Interviewer: What is the target, and where does the binder sit on it?

Designer: The target is the nitrogen regulatory protein P-II from Novosphingobium. A 91-residue minibinder lays its third and fourth helices against a site made of helical surface, neighbouring strand residues and a glycine-rich loop. All structures and outcomes here come from computed predictions of the interface, with no affinity measured.

Interviewer: The target sequence is: MIQTFTRKRIDILVDAPLTDWLVEKARQAGIPHHSLLPVHSGEGRSGTWRDDDGFGSVAKRMFVAVSNEEKVGHLLELLAPRIETHGLVITVYDVEVIRGERF

The starting binder is: SLLVKKQLKSIKKEIQDLISKLEGGEMSFEKVKEKLTEEVKIFKSIMEKLGSPMAKAAQKLLFYIDFAESDRVIKSIAQHAVKLVEKAIAN

Folding the sequences together gives this model.
Amino acid sequence: MIQTFTRKRIDILVDAPLTDWLVEKARQAGIPHHSLLPVHSGEGRSGTWRDDDGFGSVAKRMFVAVSNEEKVGHLLELLAPRIETHGLVITVYDVEVIRGERF
Amino acid sequence: SLLVKKQLKSIKKEIQDLISKLEGGEMSFEKVKEKLTEEVKIFKSIMEKLGSPMAKAAQKLLFYIDFAESDRVIKSIAQHAVKLVEKAIAN
């Protein structure tokens, strides 16, 4: 019998050189498990970027984690001083998970 | 030009040496930040002279170096700097 649980998903668009910094902050907030997705290309308010653009843009990654409201809130507190300086794009939303005891 | 490529290869080697010294405990975190900043500034200056868009990427790395708080973070930034210099050499 499959039961679902409501949890928080946090997605963070981040420059590739900052991914280790972000992972360290997530672990500090109690979020040790994550995925890092490559970002092929994109366009934001300040311009465009491409993963294969070796000439002028910094590649981006999408940090993805599923956790609970308390831990996601702690991560947001740790990241808050750097959102603007590090150009982070952060989204948080509810998801249904199958094995909620693990989140 | 050959002179520019020689300069870029020197910058690459210097950054690689910084990574090694950090990993080996031969250089402090603060000293690595200082010397990495110096090398990336030289790289940025070369790219500006060539009209290369890589100057903007170098400026971003300088900003990230300034905020780095750990050996792992500064090492990751340095590794990305090496890759950027390598792309400039290949161009």

We compare each candidate with the best design so far, the reference. What does the binder swap Phe63Asn do?

Designer: Computed binding stays about level, so the reference is unchanged. Phe63, on helix 3, rests against the target's Thr85, whereas asparagine finds no lasting partner. The salt bridge from binder Lys60 to target Asp15 also disappears. The contacts don't explain why these losses cost so little.

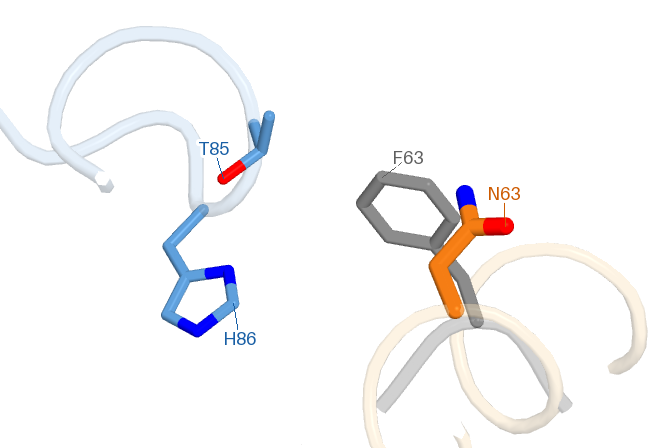
Phe63Asn beside target Thr85 and His86, with the old side chain gray, the new one orange and the target's residues blue. The close-ups each come from a single predicted structure, whose polar contacts are dashed; some don't hold up in repeat predictions, and the text doesn't count them.

Interviewer: And Tyr64Trp, next door?

Designer: It scores below the reference, and tyrosine stays. Tyr64 hydrogen-bonds to the target's Asp15 and lies against that residue, Pro17 and Leu18. With tryptophan, the binder cannot be placed reliably. Plausibly the larger ring fits poorly and cannot stand in for the hydroxyl.

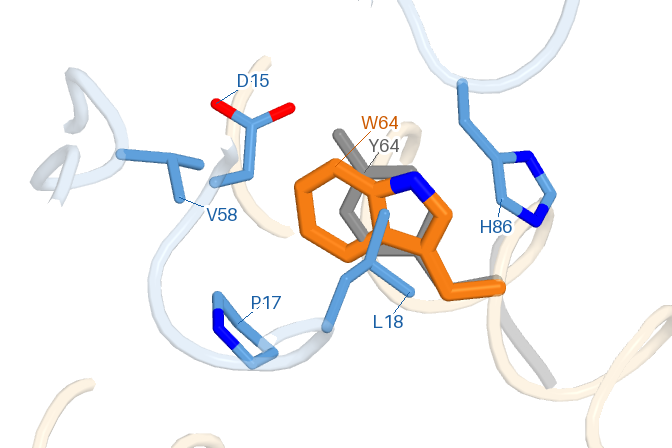
Tyr64Trp with target Asp15, Pro17, Leu18, Val58 and His86.

Interviewer: What about Phe67Gly?

Designer: Predicted affinity rises sharply, and this candidate becomes the reference. Phe67, on helix 3, presses on the target's Arg82, Thr85 and His86, while glycine only grazes Trp21, Arg82 and His86. Binder Asp66 gains a salt bridge to target Arg82, although the binder's Pro53, Lys60 and Leu61 each lose some packing. Glycine usually costs a helix stability, so I infer that the ring crowds this spot and that clearing it lets the charges pair.

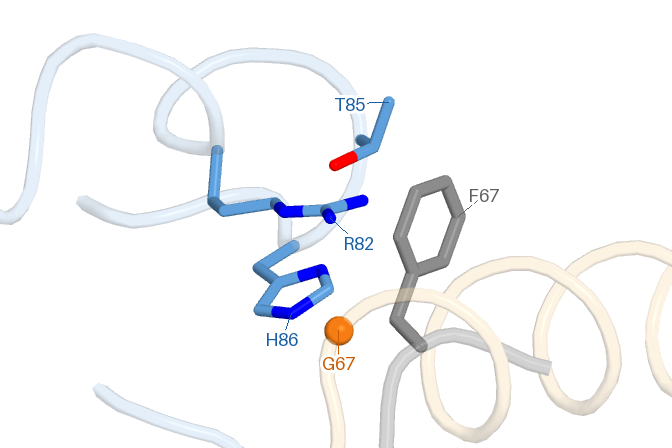
Phe67Gly with target Arg82, Thr85 and His86.

Interviewer: How does Ser70Tyr fare?

Designer: Computed binding goes down a long way, so serine remains. From the loop between helices 3 and 4, Ser70 hydrogen-bonds to the target's Glu24. Tyrosine leans on that glutamate and bonds to target Gln28 instead. Both offer a hydroxyl, but serine's short reach seems to suit this turn much better.

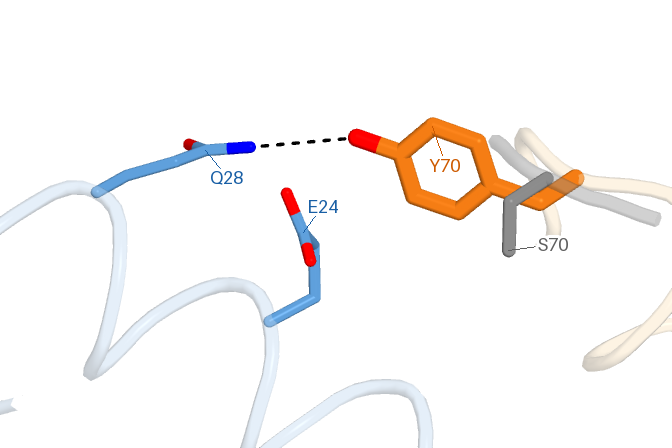
Ser70Tyr with target Glu24 and Gln28.

Interviewer: What happens with Lys60Val?

Designer: Predicted affinity falls, and the swap is dropped. In the reference, this helix 3 lysine sits near the target's own Lys60. Valine removes that pairing of like charges but makes no stable contact. Lysine can also reach target Asp15, as it does in the starting design, so its attraction may outweigh the repulsion.

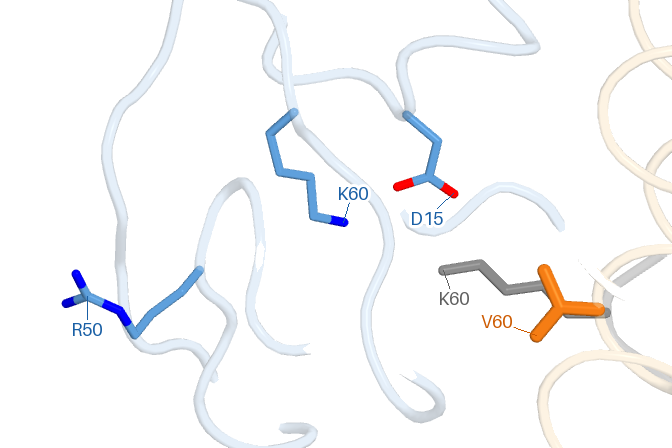
Binder Lys60Val with the target's Asp15, Arg50 and Lys60.

Interviewer: And Leu84Arg, on helix 4?

Designer: That scores above the reference and is carried forward with Gly67. Leucine has no consistent contact with the target, while arginine hydrogen-bonds to the backbone of Gly54 and Ser57 in the target's loop. Binder Asn91 also settles against target Phe55. A long side chain tipped with hydrogen-bond donors suits exposed backbone carbonyls, which likely explains the gain.

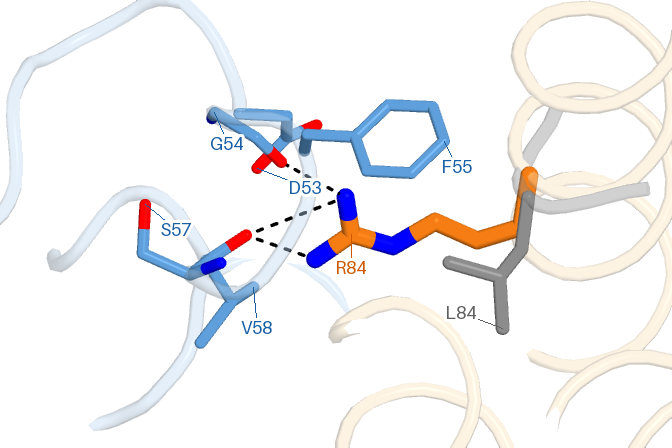
Leu84Arg with target Asp53, Gly54, Phe55, Ser57 and Val58.

Interviewer: What does His80Phe do?

Designer: Predicted affinity is essentially unchanged, and the reference keeps histidine. His80, on helix 4, lies against the target's Pro17. Phenylalanine preserves that contact and adds target Val58, with no evident benefit. Either flat ring appears to serve against the proline.

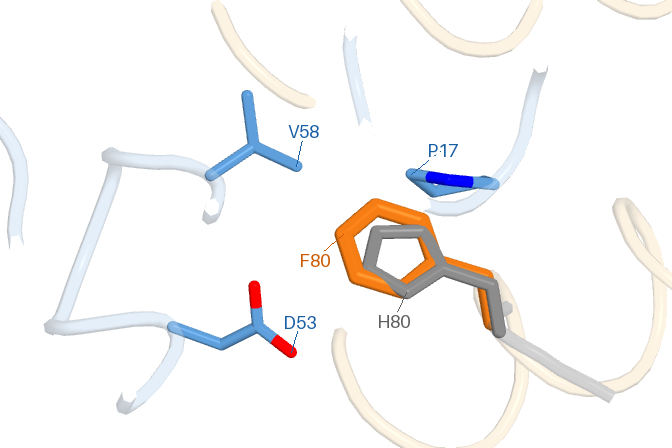
His80Phe with target Pro17, Asp53 and Val58.

Interviewer: And His80Lys, at the same position?

Designer: This candidate scores far below the reference and is set aside. Its placement on the target is too uncertain to describe new contacts. My inference is that a flexible, charged chain cannot cover target Pro17 the way either ring does.

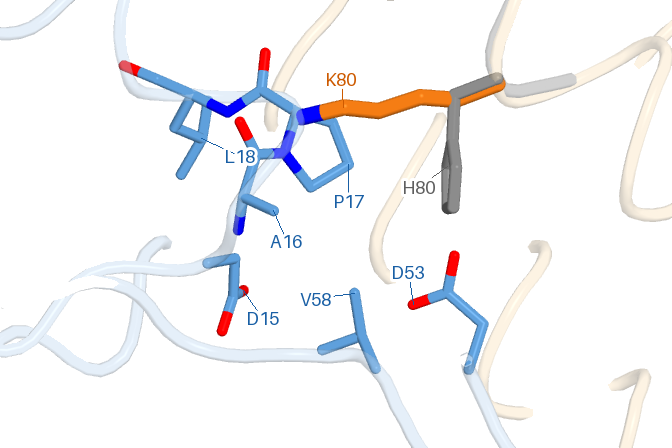
His80Lys, overlaid on the earlier design's pose, near target Asp15, Ala16, Pro17 and Leu18.

Interviewer: How about Val73Arg?

Designer: Computed binding goes down steeply, so valine stays. Val73, early in helix 4, nestles against the target's Asp20 and Trp21. The arginine version yields no trustworthy arrangement of the complex. Even with an acid nearby, a long, charged side chain probably does not fit where compact valine sits.

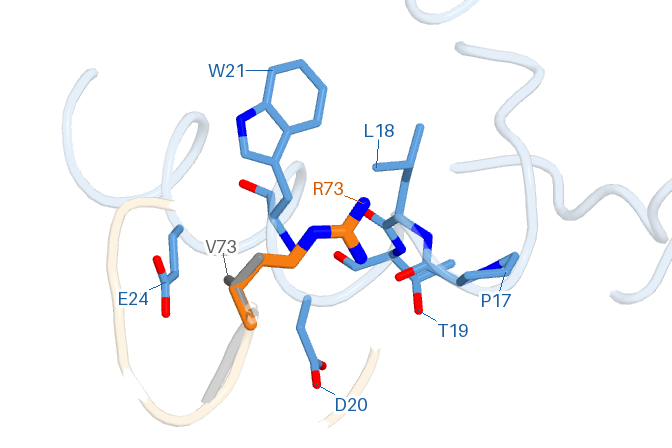
Val73Arg, overlaid on the earlier design's pose, near target Pro17, Asp20, Trp21 and Glu24.

Interviewer: What comes of Arg72Glu?

Designer: A large fall in predicted affinity, which leaves the reference as it is. Arg72, also on helix 4, lies along the target's Asp20. Glutamate puts a negative charge close to both that aspartate and target Glu24, so repulsion from this acidic patch is the likely cause.

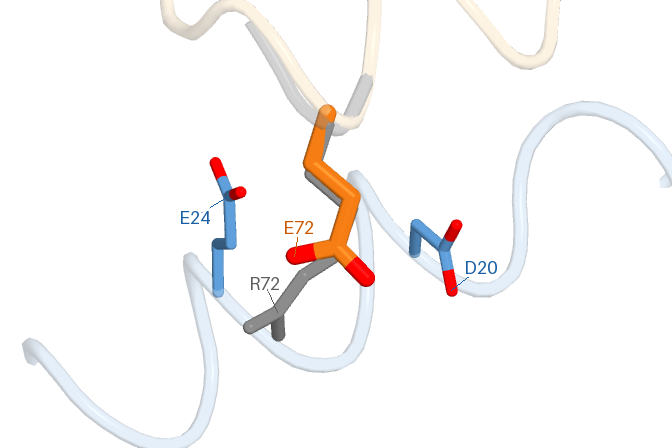
Arg72Glu with target Asp20 and Glu24.

Interviewer: And Ala57Val?

Designer: Computed binding goes up, and Val57 joins Gly67 and Arg84 in the reference. Alanine, on helix 3, makes no persistent contact, whereas valine's two extra methyl groups reach the target's Gly56 and Val58. Binder Arg84 also gains a salt bridge with target Asp53. Valine seems to fill a small gap, perhaps steadying the loop that the arginine holds.

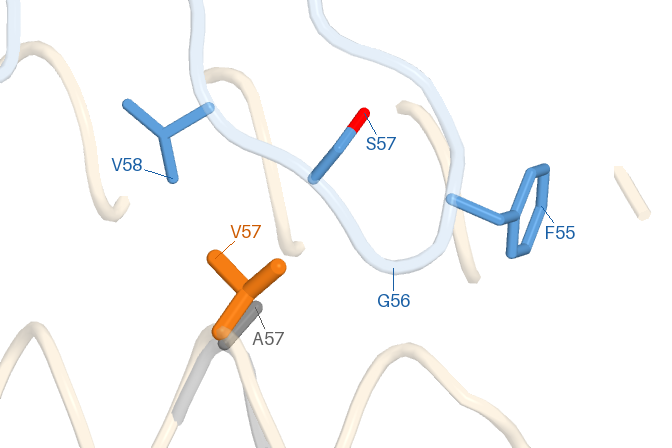
Ala57Val with target Phe55, Gly56, Ser57 and Val58.

Interviewer: Where does Val73Ile land?

Designer: It scores below the reference and is not kept. Isoleucine meets the target's Asp20 and Trp21 as valine does, and binder Lys60 gains contact with target Val58. But two hydrogen bonds vanish: binder Ser70 to target Glu24, and binder Ser76 to target Asp20. One added carbon may nudge the serines out of reach. Together with the arginine result, this suggests that space here is tight.

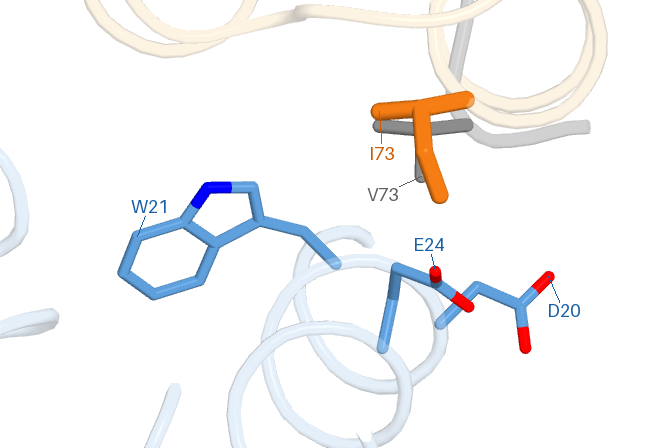
Val73Ile with target Asp20, Trp21 and Glu24.

Interviewer: What about Arg84Leu, now with Val57 present?

Designer: Predicted affinity falls heavily, so arginine is retained. Arg84 lies against the target's Asp53, forms a salt bridge with it, and bonds to the backbone of Gly54 and Ser57. Leucine does none of this, and binder Lys60 loses its bridge to target Asp15 too. Val57 apparently cannot make up for that polar grip on the loop.

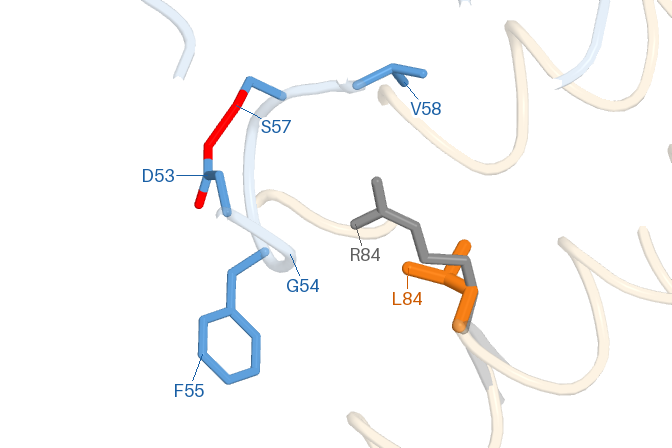
Arg84Leu with target Asp53, Gly54, Phe55, Ser57 and Val58.

Interviewer: How does Gly67Asp compare?

Designer: It scores far below the reference, and glycine stays. Where glycine only skims the surface, aspartate presses on the target's Arg82 and His86, with a salt bridge to the first and a hydrogen bond to the second. Binder Val73 also picks up target Glu24. However, binder Asp66 loses both its salt bridge and its backbone hydrogen bond to Arg82, and binder Phe63 leaves target Thr85. Like phenylalanine, aspartate seems to make its own contacts at the expense of a better arrangement next door.

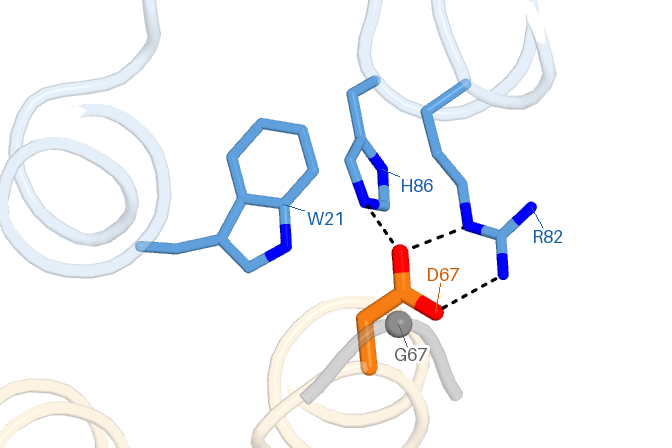
Gly67Asp with target Trp21, Arg82 and His86.

Interviewer: And Pro53Glu?

Designer: Computed binding holds roughly steady, so proline remains. Pro53, on helix 3, sits against the target's Phe55, while glutamate only brushes Phe55 and Gly56. That suggests close packing from this position contributes little.

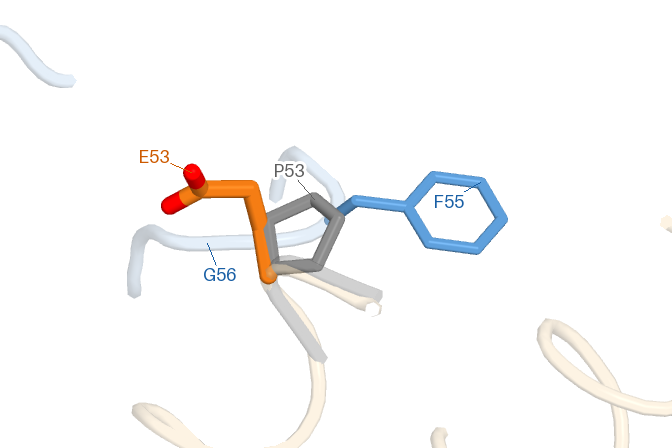
Pro53Glu with target Phe55 and Gly56.

Interviewer: What does Arg84Ala do?

Designer: Predicted affinity falls, and the reference stands. Alanine loses all of arginine's contacts with the target's Asp53, Gly54 and Ser57. Binder Pro53 gains contact with target Gly56, but the backbone hydrogen bond between binder Met54 and target Phe55 goes, as do the links from binder Lys60 and Ser76 to target Asp15 and Asp20, respectively. Both replacements point to a need for arginine's reach and polar tip, though the contacts don't explain why leucine costs more.

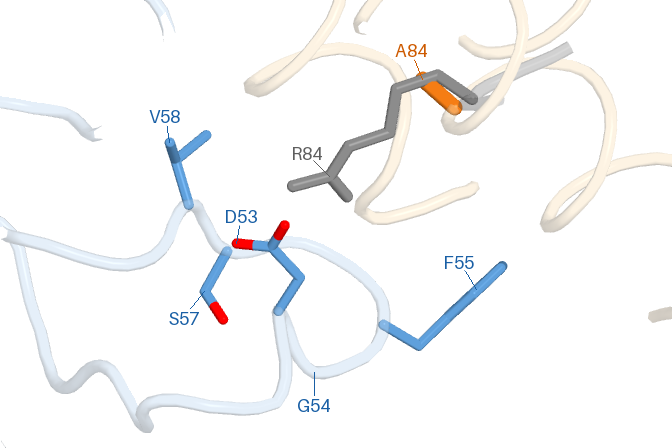
Arg84Ala with target Asp53, Gly54, Phe55, Ser57 and Val58.

Interviewer: Which design comes out best overall?

Designer: The one carrying Phe67Gly, Leu84Arg and Ala57Val. It scores far above the start, and its interface is predicted with confidence. Its sequence is: SLLVKKQLKSIKKEIQDLISKLEGGEMSFEKVKEKLTEEVKIFKSIMEKLGSPMAKVAQKLLFYIDGAESDRVIKSIAQHAVKRVEKAIAN

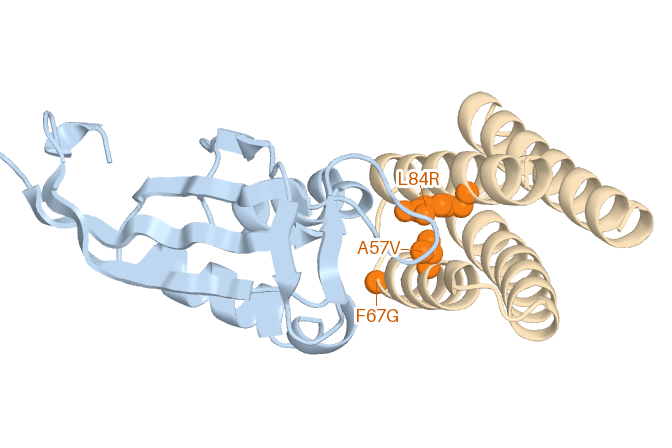
The whole final complex, with the target pale blue, the binder pale orange and the side chains that differ from the start as orange spheres.

Interviewer: So what does this target want from a binder?

Designer: At the target's glycine-rich loop, the predictions favor arginine at binder position 84, to bond with the backbone and Asp53, and a small branched side chain, valine, at 57. Around target Pro17 they favor rings: tyrosine at binder position 64, and histidine or phenylalanine at 80. Along the target helix bearing Asp20, Trp21 and Glu24, they prefer the binder's short, polar Ser70, positive Arg72 and compact Val73. They also favor keeping binder Lys60 near target Asp15, and glycine at binder position 67, which seems to let neighbouring Asp66 pair with target Arg82. Binder positions 53 and 63 each tolerate the one polar swap tried.

The predictions count against larger side chains at binder positions 64, 70 and 73, an acid at 72, lysine at 80, nonpolar replacements at 60 or 84, and phenylalanine or aspartate at 67. They favor new contacts that leave the surrounding hydrogen bonds and salt bridges intact.